User: The target is a contact-dependent growth inhibition system immunity protein from Kitasatospora herbaricolor.

Target sequence: MMEYLAASYFHQDYRLESDSPIGNLGRFLENEGAAAGQELLSEIQVILSCDMSESEIREIWIETYRSAYNPGVDGITNRKWMECMAAFLASHLDGL

Starting antibody Fv, numbered sequentially along each chain: VH: QVQLVESGGGVVQPGRSLRLSCAASGFTFSDYGMHWVRQAPGKGLEWVAVIYSVGGLTYYADSVKGRFTISRDNSKNTLYLQMNSLRAEDTAVYYCARNKYTLPSGGIYLDIWGQGTMVTVSS VL: DIQMTQSPSTLSASVGDRVTITCRASQSLSGPPAWYQQKPGKAPKLLIYKTSTLQSGVPLRFSGSGSGTEFTLTISSLQPDDFATYYCQQFLVTLTFGQGTKVEIK

Here is the predicted structure of the unmutated complex.
Amino acid sequence: MMEYLAASYFHQDYRLESDSPIGNLGRFLENEGAAAGQELLSEIQVILSCDMSESEIREIWIETYRSAYNPGVDGITNRKWMECMAAFLASHLDGL
Amino acid sequence: QVQLVESGGGVVQPGRSLRLSCAASGFTFSDYGMHWVRQAPGKGLEWVAVIYSVGGLTYYADSVKGRFTISRDNSKNTLYLQMNSLRAEDTAVYYCARNKYTLPSGGIYLDIWGQGTMVTVSS
Amino acid sequence: DIQMTQSPSTLSASVGDRVTITCRASQSLSGPPAWYQQKPGKAPKLLIYKTSTLQSGVPLRFSGSGSGTEFTLTISSLQPDDFATYYCQQFLVTLTFGQGTKVEIK
């Protein structure tokens, strides 16, 4: 699921899709539905539960899945970005 | 009627512990993320912590990390804040607040608030 | 973390005045903001979420607007019930509130 998120919602023109990276994640959840959101949250939780370095998480998000969004441009780590996505998904999937 | 009622506040010495409770009624408590927000006397609002239902996720403000623990008991419709190693700067009214359900294109918002409970940390 | 700066810190106004409060975020990363009203001795109350959506039961004289890093709360014709402190709030992993704007009677 994260590969699909990166390719479809965080492509080179992702800033045209929404006013913020969180807005792009919101569009993903709205368009793809709760089941996709749960799958994505589960994948993020696996990454966050592993003893990974910042460079390993960056490699996943930027190099492996080829996201055009670099969290560093917003002054945050790739770990913090994963945490941000998890919190957003949990908030909007509660009660579903 | 949707309601949140905090309790457990009081006067304690620095270095001591205190446990706050928030009793929820009028909604399905287990369906909502829950937050603690505090306000020092004469000051603005400061977010403290959240516990979500999905994934068992918790997050803390840097000012309380390692000292405070948020938890919930869904069978009792109750939110808790365990506050250890209390400091003078923790003196505040503590509010519990409900995470508003919004469409995925929204942010994170707090739609229902309790009345607050006062915690005073002084020697 | 997101830093939120409100202006002005204090605002004196008369009943019937148009009041505008500004909130600036340090970054455009976060989701759309909310506004809260707080009266002395009372809990905060959600007024506006998603930048411009009124919470149920909030009078139509309240409106929100903005994009990117700059957002505004407007009260089109100030009423006696509107003298309070107003906070903007945004999300990035954690929630961040602005410092607050106290609206006082002139």
């Amino acid at each position: 699921m994260m590969e699909y998120l990166a390719a479809s919602y965080f492509h080179q023109d992702y800033r045209l899709e929404s006013d913020s990276p969180i807005g792009n994640l919101g569009r993903f959840l709205e368009n793809e539905g709760a089941a996709a959101g749960q799958e994505l949250l589960s994948e993020i939780q696996v990454i966050l539960s592993c003893d990974m370095s910042e460079s390993e998480i960056r490699e996943i998000w930027i190099e492996t899945y080829r996201s055009a969004y670099n969290p560093g441009v917003d002054g945050i780590t790739n770990r913090k970005w994963m945490e941000c996505m998890a919190a957003f998904l949990a908030s909007h999937l509660d009660g579903l | 009627q949707v309601q949140l009622v905090e309790s457990g506040g009081g006067v304690v010495q620095p270095g001591r512990s205190l446990r706050l409770s928030c009793a929820a009624s009028g909604f399905t408590f287990s369906d909502y993320g829950m937050h603690w927000v505090r306000q020092a006397p004469g000051k603005g609002l400061e977010w403290v912590a959240v516990i979500y239902s999905v994934g068992g996720l918790t997050y803390y403000a840097d000012s309380v990390k390692g000292r405070f623990t948020i938890s919930r008991d869904n069978s009792k419709n109750t939110l808790y804040l365990q506050m250890n190693s209390l400091r003078a700067e923790d003196t505040a009214v503590y509010y519990c607040a409900r995470n508003k359900y919004t469409l995925p294109s929204g942010g994170i918002y707090l739609d229902i608030w309790g009345q607050g409970t006062m915690v005073t940390v002084s020697s | 973390d997101i830093q939120m700066t409100q202006s002005p810190s204090t605002l004196s106004a008369s009943v019937g005045d148009r009041v505008t409060i500004t909130c600036r975020a340090s970054q455009s990363l976060s989701g759309p903001p909310a506004w809260y009203q707080q009266k002395p001795g009372k809990a905060p109350k959600l007024l506006i979420y998603k930048t411009s959506t009124l919470q149920s039961g909030v009078p139509l004289r309240f409106s929100g607007s903005g994009s990117g890093t700059e957002f505004t709360l407007t009260i089109s014709s100030l009423q006696p019930d509107d003298f309070a402190t107003y906070y903007c709030q945004q999300f990035l992993v954690t929630l961040t509130f602005g410092q607050g704007t106290k609206v006082e009677i002139k």

Model: All structures and outcomes here are computed predictions, with no experimental check.

User: What would you expect from light-chain F91L, in CDR-L3?

Model: Expect much weaker predicted binding. In the parent sequence, Phe91 nestles among the target's Ile22, Cys84, Ala87 and Phe88, and with leucine the design has no reliable placement on the target. Leucine is also hydrophobic, so this patch probably needs the reach and flat face of the ring.

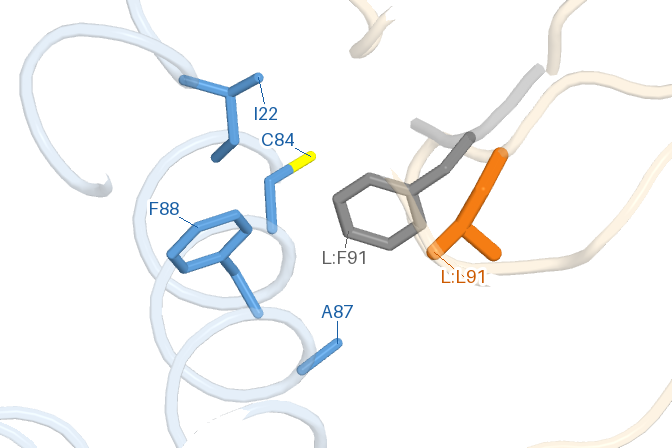
Light-chain F91L near target Ile22, Cys84, Ala87 and Phe88, with the old side chain gray, the new one orange and target residues blue. Each close-up shows one of several predicted models, with close polar atoms joined by dashes; the text follows the consensus of the predictions, so the two can differ.

User: How does light-chain G31A, in CDR-L1, change affinity?

Model: It probably lowers predicted affinity. Gly31 only grazes the target's Ser20 and Ile22, yet the alanine design cannot be placed with confidence. Such light contacts explain little, though the loop may need a backbone shape that glycine adopts more easily.

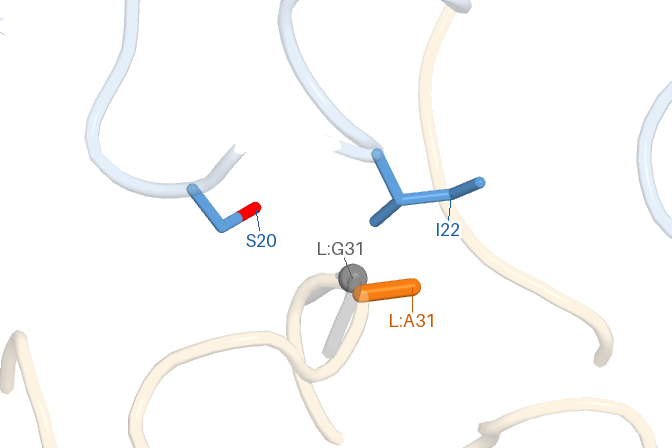
Light-chain G31A beside target Ser20 and Ile22.

User: Does heavy-chain Y52F, in CDR-H2, give better affinity than the parent sequence?

Model: No, predicted affinity is far poorer. Tyr52 lies against the target's Ala87, Ala90 and Ser91, along one helix, and the phenylalanine design yields no dependable complex. Only the hydroxyl is removed, which suggests it matters, but it has no modelled hydrogen bond to the target that would explain why.

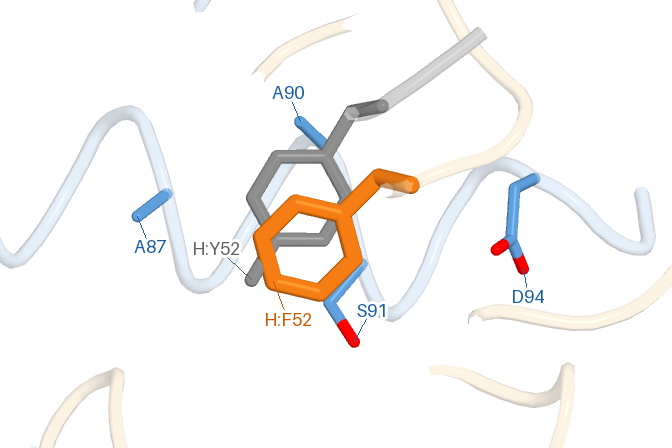
Heavy-chain Y52F with target Ala87, Ala90, Ser91 and Asp94.

User: What would you expect from heavy-chain L57T, in CDR-H2?

Model: Much weaker binding is predicted. Leu57 rests on the target's Ala86, whereas threonine leaves the binding arrangement uncertain. Shorter and more polar, it may cover this nonpolar spot poorly.

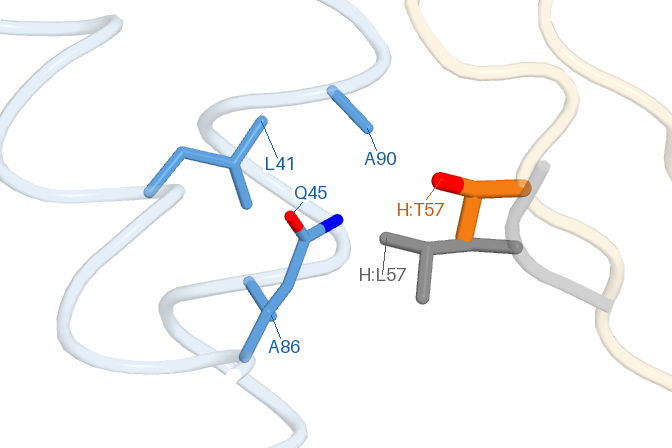
Heavy-chain L57T near target Leu41, Gln45, Ala86 and Ala90.

User: How does heavy-chain S105A, in CDR-H3, change affinity?

Model: It probably leaves predicted affinity about unchanged. Ser105 brushes the target's Gly26 and Glu30, and alanine brushes only Glu30. Neighbouring heavy-chain Gly106 loses its backbone hydrogen bond to target His92, at little apparent cost. The serine hydroxyl seems dispensable, and the parent sequence stays as it is.

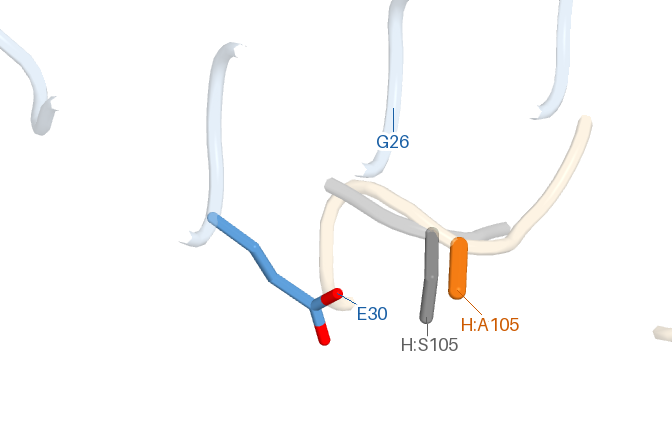
Heavy-chain S105A beside target Gly26 and Glu30.

User: Does heavy-chain Y52M improve on the affinity of the parent sequence?

Model: No, expect far poorer affinity. Tyrosine's contacts with target Ala87, Ala90 and Ser91 give way to a complex too uncertain to interpret. Methionine has neither ring nor hydroxyl, and its flexible hydrophobic chain appears to be no substitute.

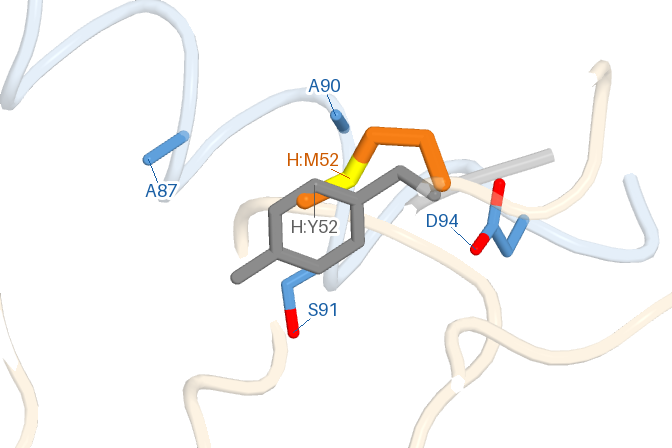
Heavy-chain Y52M, overlaid on the parent's pose, with target Ala87, Ala90, Ser91 and Asp94.

User: What would you expect from heavy-chain V54H, in CDR-H2?

Model: Expect much weaker binding in the prediction. Val54 sits against the target's Leu93 and Asp94, and its backbone hydrogen-bonds to Asp94. The histidine design finds no convincing position. A larger, polar ring may fit badly here and disturb that backbone bond.

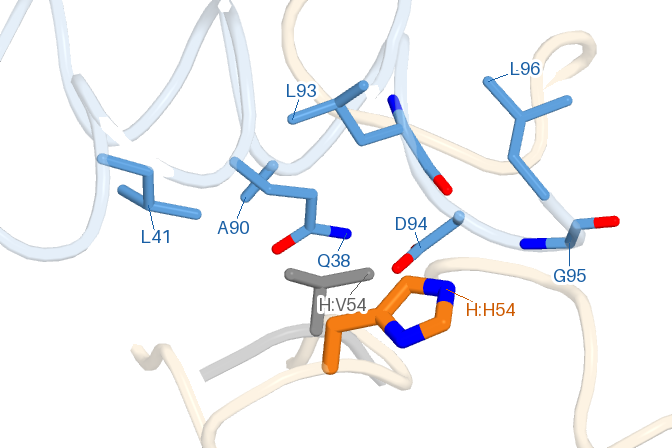
Heavy-chain V54H, overlaid on the parent's pose, near target Leu41, Ala90, Leu93 and Asp94.

User: How does heavy-chain S105Y change affinity?

Model: It probably raises predicted affinity, and this design becomes the parent sequence. Where serine skims the target's Gly26 and Glu30, tyrosine settles against Gly26. A glycine leaves a helix surface exposed, and a broad ring can plausibly cover it as serine and alanine cannot.

The gain comes despite losses elsewhere. Heavy-chain Tyr59 gives up its hydrogen bond to the backbone of target Glu83, heavy-chain Pro104 its contact with target Leu29, and heavy-chain Gly106 its backbone bond to target His92.

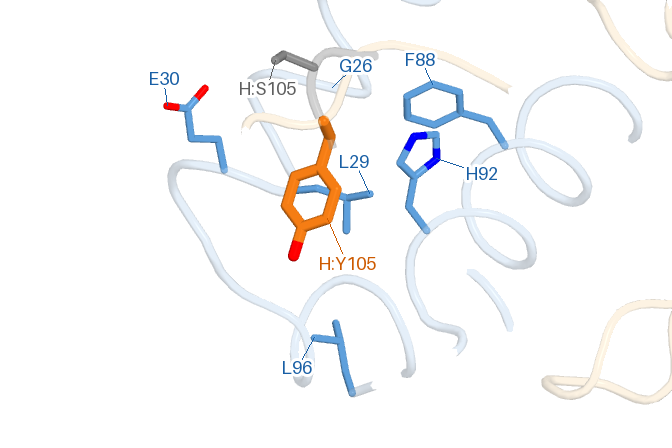
Heavy-chain S105Y near target Gly26, Leu29, Glu30 and His92.

User: Does light-chain L29M, in CDR-L1, give better affinity than the new parent sequence?

Model: No, predicted affinity is about equal, so leucine stays. Leu29 touches the target's Pro21, Asp74 and Ile76, and methionine keeps these contacts while also reaching Trp81. Either hydrophobic side chain seems adequate, and the added contact brings no clear benefit.

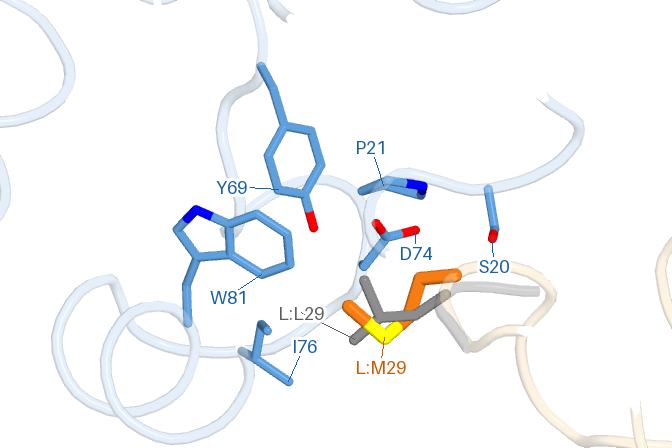
Light-chain L29M among target Pro21, Asp74, Ile76 and Trp81.

User: What would you expect from heavy-chain Y52W?

Model: Expect much weaker modelled binding. In this parent sequence Tyr52 leans on the target's Ala90 and Ser91, and tryptophan gives no trustworthy arrangement. It may be too bulky, but since phenylalanine also fares badly, the position seems to need something more specific than an aromatic ring.

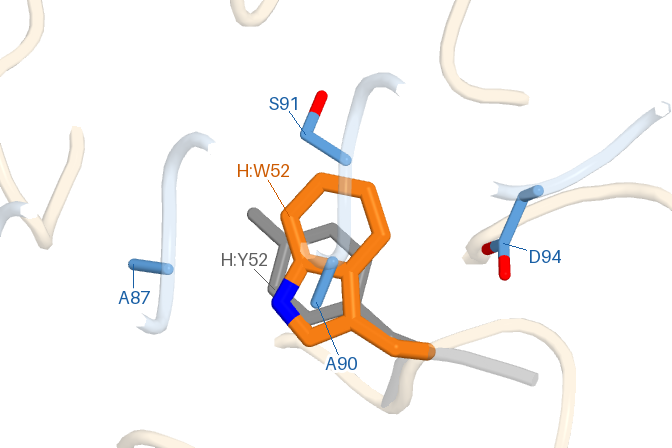
Heavy-chain Y52W, overlaid on the parent's pose, with target Ala87, Ala90, Ser91 and Asp94.

User: How does heavy-chain Y101H, in CDR-H3, change affinity?

Model: Predicted affinity probably rises, and the mutation joins S105Y in the parent sequence. Tyr101 contacts the target's last residue, Leu96, while histidine instead hydrogen-bonds to the backbone of target Asp94. A smaller ring with polar nitrogens may suit the exposed backbone of this tail better.

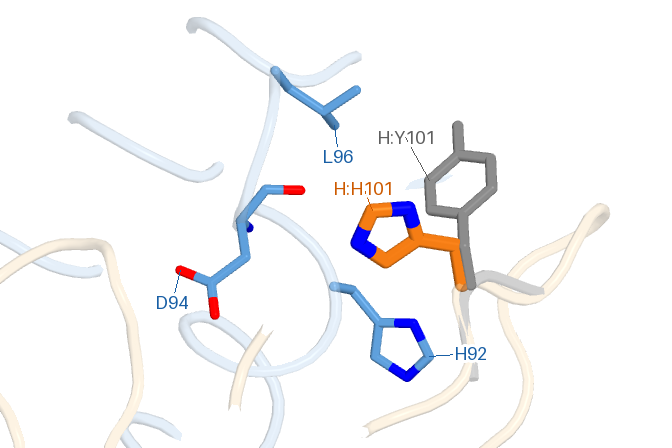
Heavy-chain Y101H with target His92, Asp94 and Leu96.

User: Does heavy-chain I108G, in CDR-H3, give better affinity than this parent sequence?

Model: No, computed affinity is far poorer. Ile108 presses against the target's Ser91, and with glycine the design has no well-defined placement. Removing the side chain probably leaves a gap and may also loosen the loop.

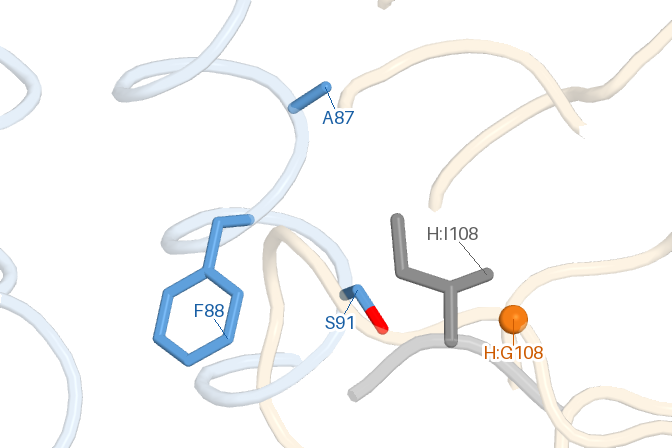
Heavy-chain I108G, overlaid on the parent's pose, near target Ala87, Phe88 and Ser91.

User: What would you expect from heavy-chain N99Y, in CDR-H3?

Model: Predicted binding is much weaker. Asn99 hydrogen-bonds to both the backbone and side chain of target Ser91. Tyrosine merely rests against Ser91 and bonds to target His92 instead, while heavy-chain Tyr52 gains a hydrogen bond to Ser91. The new bonds apparently cannot replace the close fit of asparagine's compact amide.

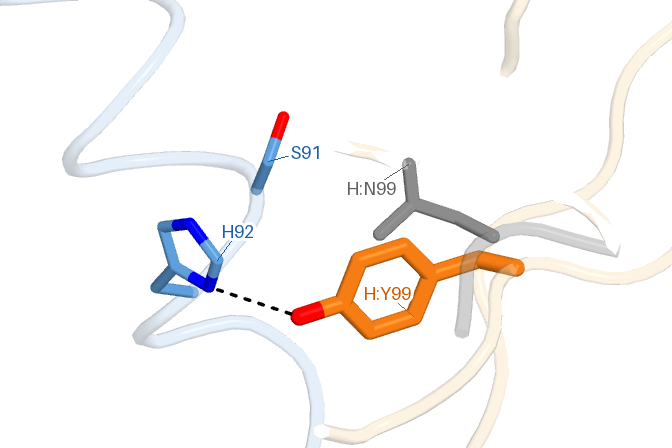
Heavy-chain N99Y beside target Ser91 and His92.

User: How does heavy-chain Y52T change affinity?

Model: It probably lowers predicted affinity sharply. Tyr52 covers the target's Ala90 and Ser91, but the threonine design cannot be positioned reliably. Threonine offers a hydroxyl without the ring or its reach. Taken with phenylalanine, methionine and tryptophan, this suggests that tyrosine's shape and hydroxyl are needed together.

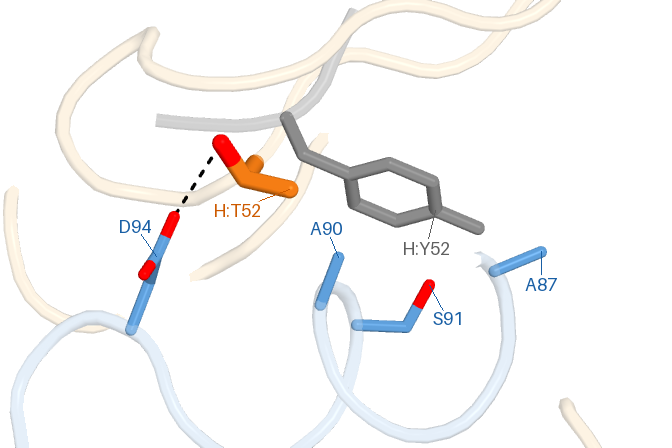
Heavy-chain Y52T with target Ala87, Ala90, Ser91 and Asp94.

User: Does heavy-chain G55R, in CDR-H2, give better affinity than the parent sequence?

Model: Yes, predicted affinity is better, and the mutation is carried forward. Gly55 makes only glancing contact with the target's Gln45. Arginine stretches along that helix, lying against Leu41, Ser42 and Gln45, and hydrogen-bonds to the side chains of Gln38, Ser42 and Gln45 and to the backbone of Gln38. Heavy-chain Leu57 also gains contact with target Leu41.

Arginine's long stem and hydrogen-bond-donating tip plausibly match this mix of nonpolar and polar surface. These partners are all uncharged, so no salt bridge is involved.

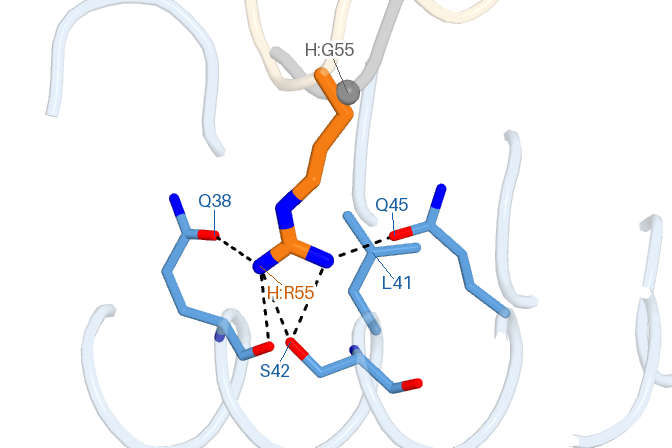
Heavy-chain G55R with target Gln38, Leu41, Ser42 and Gln45.

User: What would you expect from heavy-chain I108V?

Model: Expect weaker predicted binding, so isoleucine stays. Valine, one carbon smaller, hardly reaches the target's Ser91, which Ile108 meets firmly.

The surrounding contacts shift too. Heavy-chain Leu57 gains target Ala90, heavy-chain Tyr59 bonds to the backbone of target Ala87, and light-chain Phe91 gains Ala87. Meanwhile, heavy-chain Tyr52 loses target Asp94, light-chain Phe91 loses target Ile22, and light-chain Val93 loses target Lys80. Together with the glycine result, this suggests that isoleucine's bulk helps seat the interface.

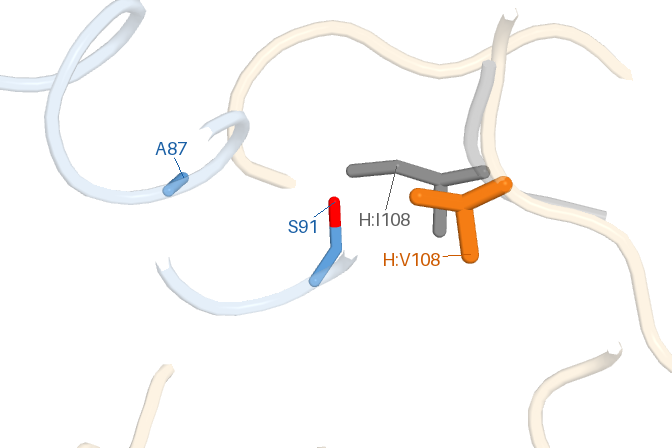
Heavy-chain I108V near target Ala87 and Ser91.

User: Which design is best overall?

Model: The one combining heavy-chain S105Y, Y101H and G55R. It is predicted to bind far better than the starting design, with a confidently modelled interface.

Its sequence is: VH: QVQLVESGGGVVQPGRSLRLSCAASGFTFSDYGMHWVRQAPGKGLEWVAVIYSVRGLTYYADSVKGRFTISRDNSKNTLYLQMNSLRAEDTAVYYCARNKHTLPYGGIYLDIWGQGTMVTVSS VL: DIQMTQSPSTLSASVGDRVTITCRASQSLSGPPAWYQQKPGKAPKLLIYKTSTLQSGVPLRFSGSGSGTEFTLTISSLQPDDFATYYCQQFLVTLTFGQGTKVEIK

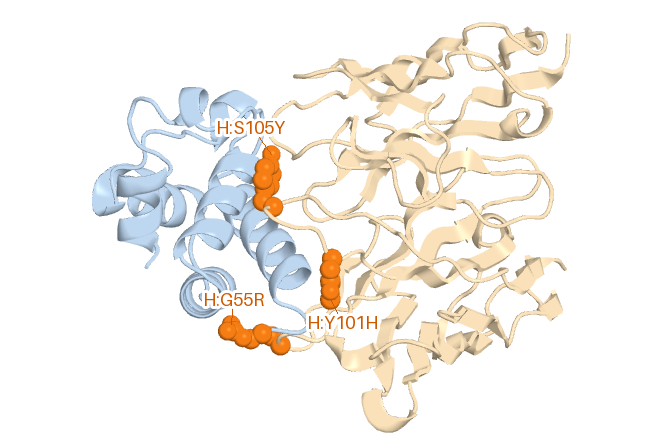
The whole final complex, with the target pale blue, the binder pale orange and the side chains that differ from the start as orange spheres.

User: What does this target want from a binder?

Model: The predictions favor a close fit around the target's Ala90 and Ser91, with tyrosine at heavy-chain 52, asparagine at 99 and isoleucine at 108. The target's nearby His92, Asp94 and Gly95 take hydrogen bonds from the heavy-chain backbone. Compact Val54 and hydrophobic Leu57 of the heavy chain both meet target Leu41.

On the light chain, the predictions favor phenylalanine at 91 against target Ile22 and Phe88, glycine at 31, and either leucine or methionine at 29 beside target Pro21 and Ile76.

The predicted gains come from tyrosine at heavy-chain 105 over target Gly26, arginine at heavy-chain 55 along target Gln38 to Gln45, and histidine at heavy-chain 101. The histidine's bond to target Asp94 is not evident in the final complex, so the reason for its benefit is less certain.

The predictions argue against replacing heavy-chain Tyr52, shrinking heavy-chain Leu57, heavy-chain Ile108 or light-chain Phe91, enlarging light-chain Gly31, and putting rings at heavy-chain 54 or 99. They favor preserving those close fits while adding reach at heavy-chain 55 and 105, where small residues leave target surface unused.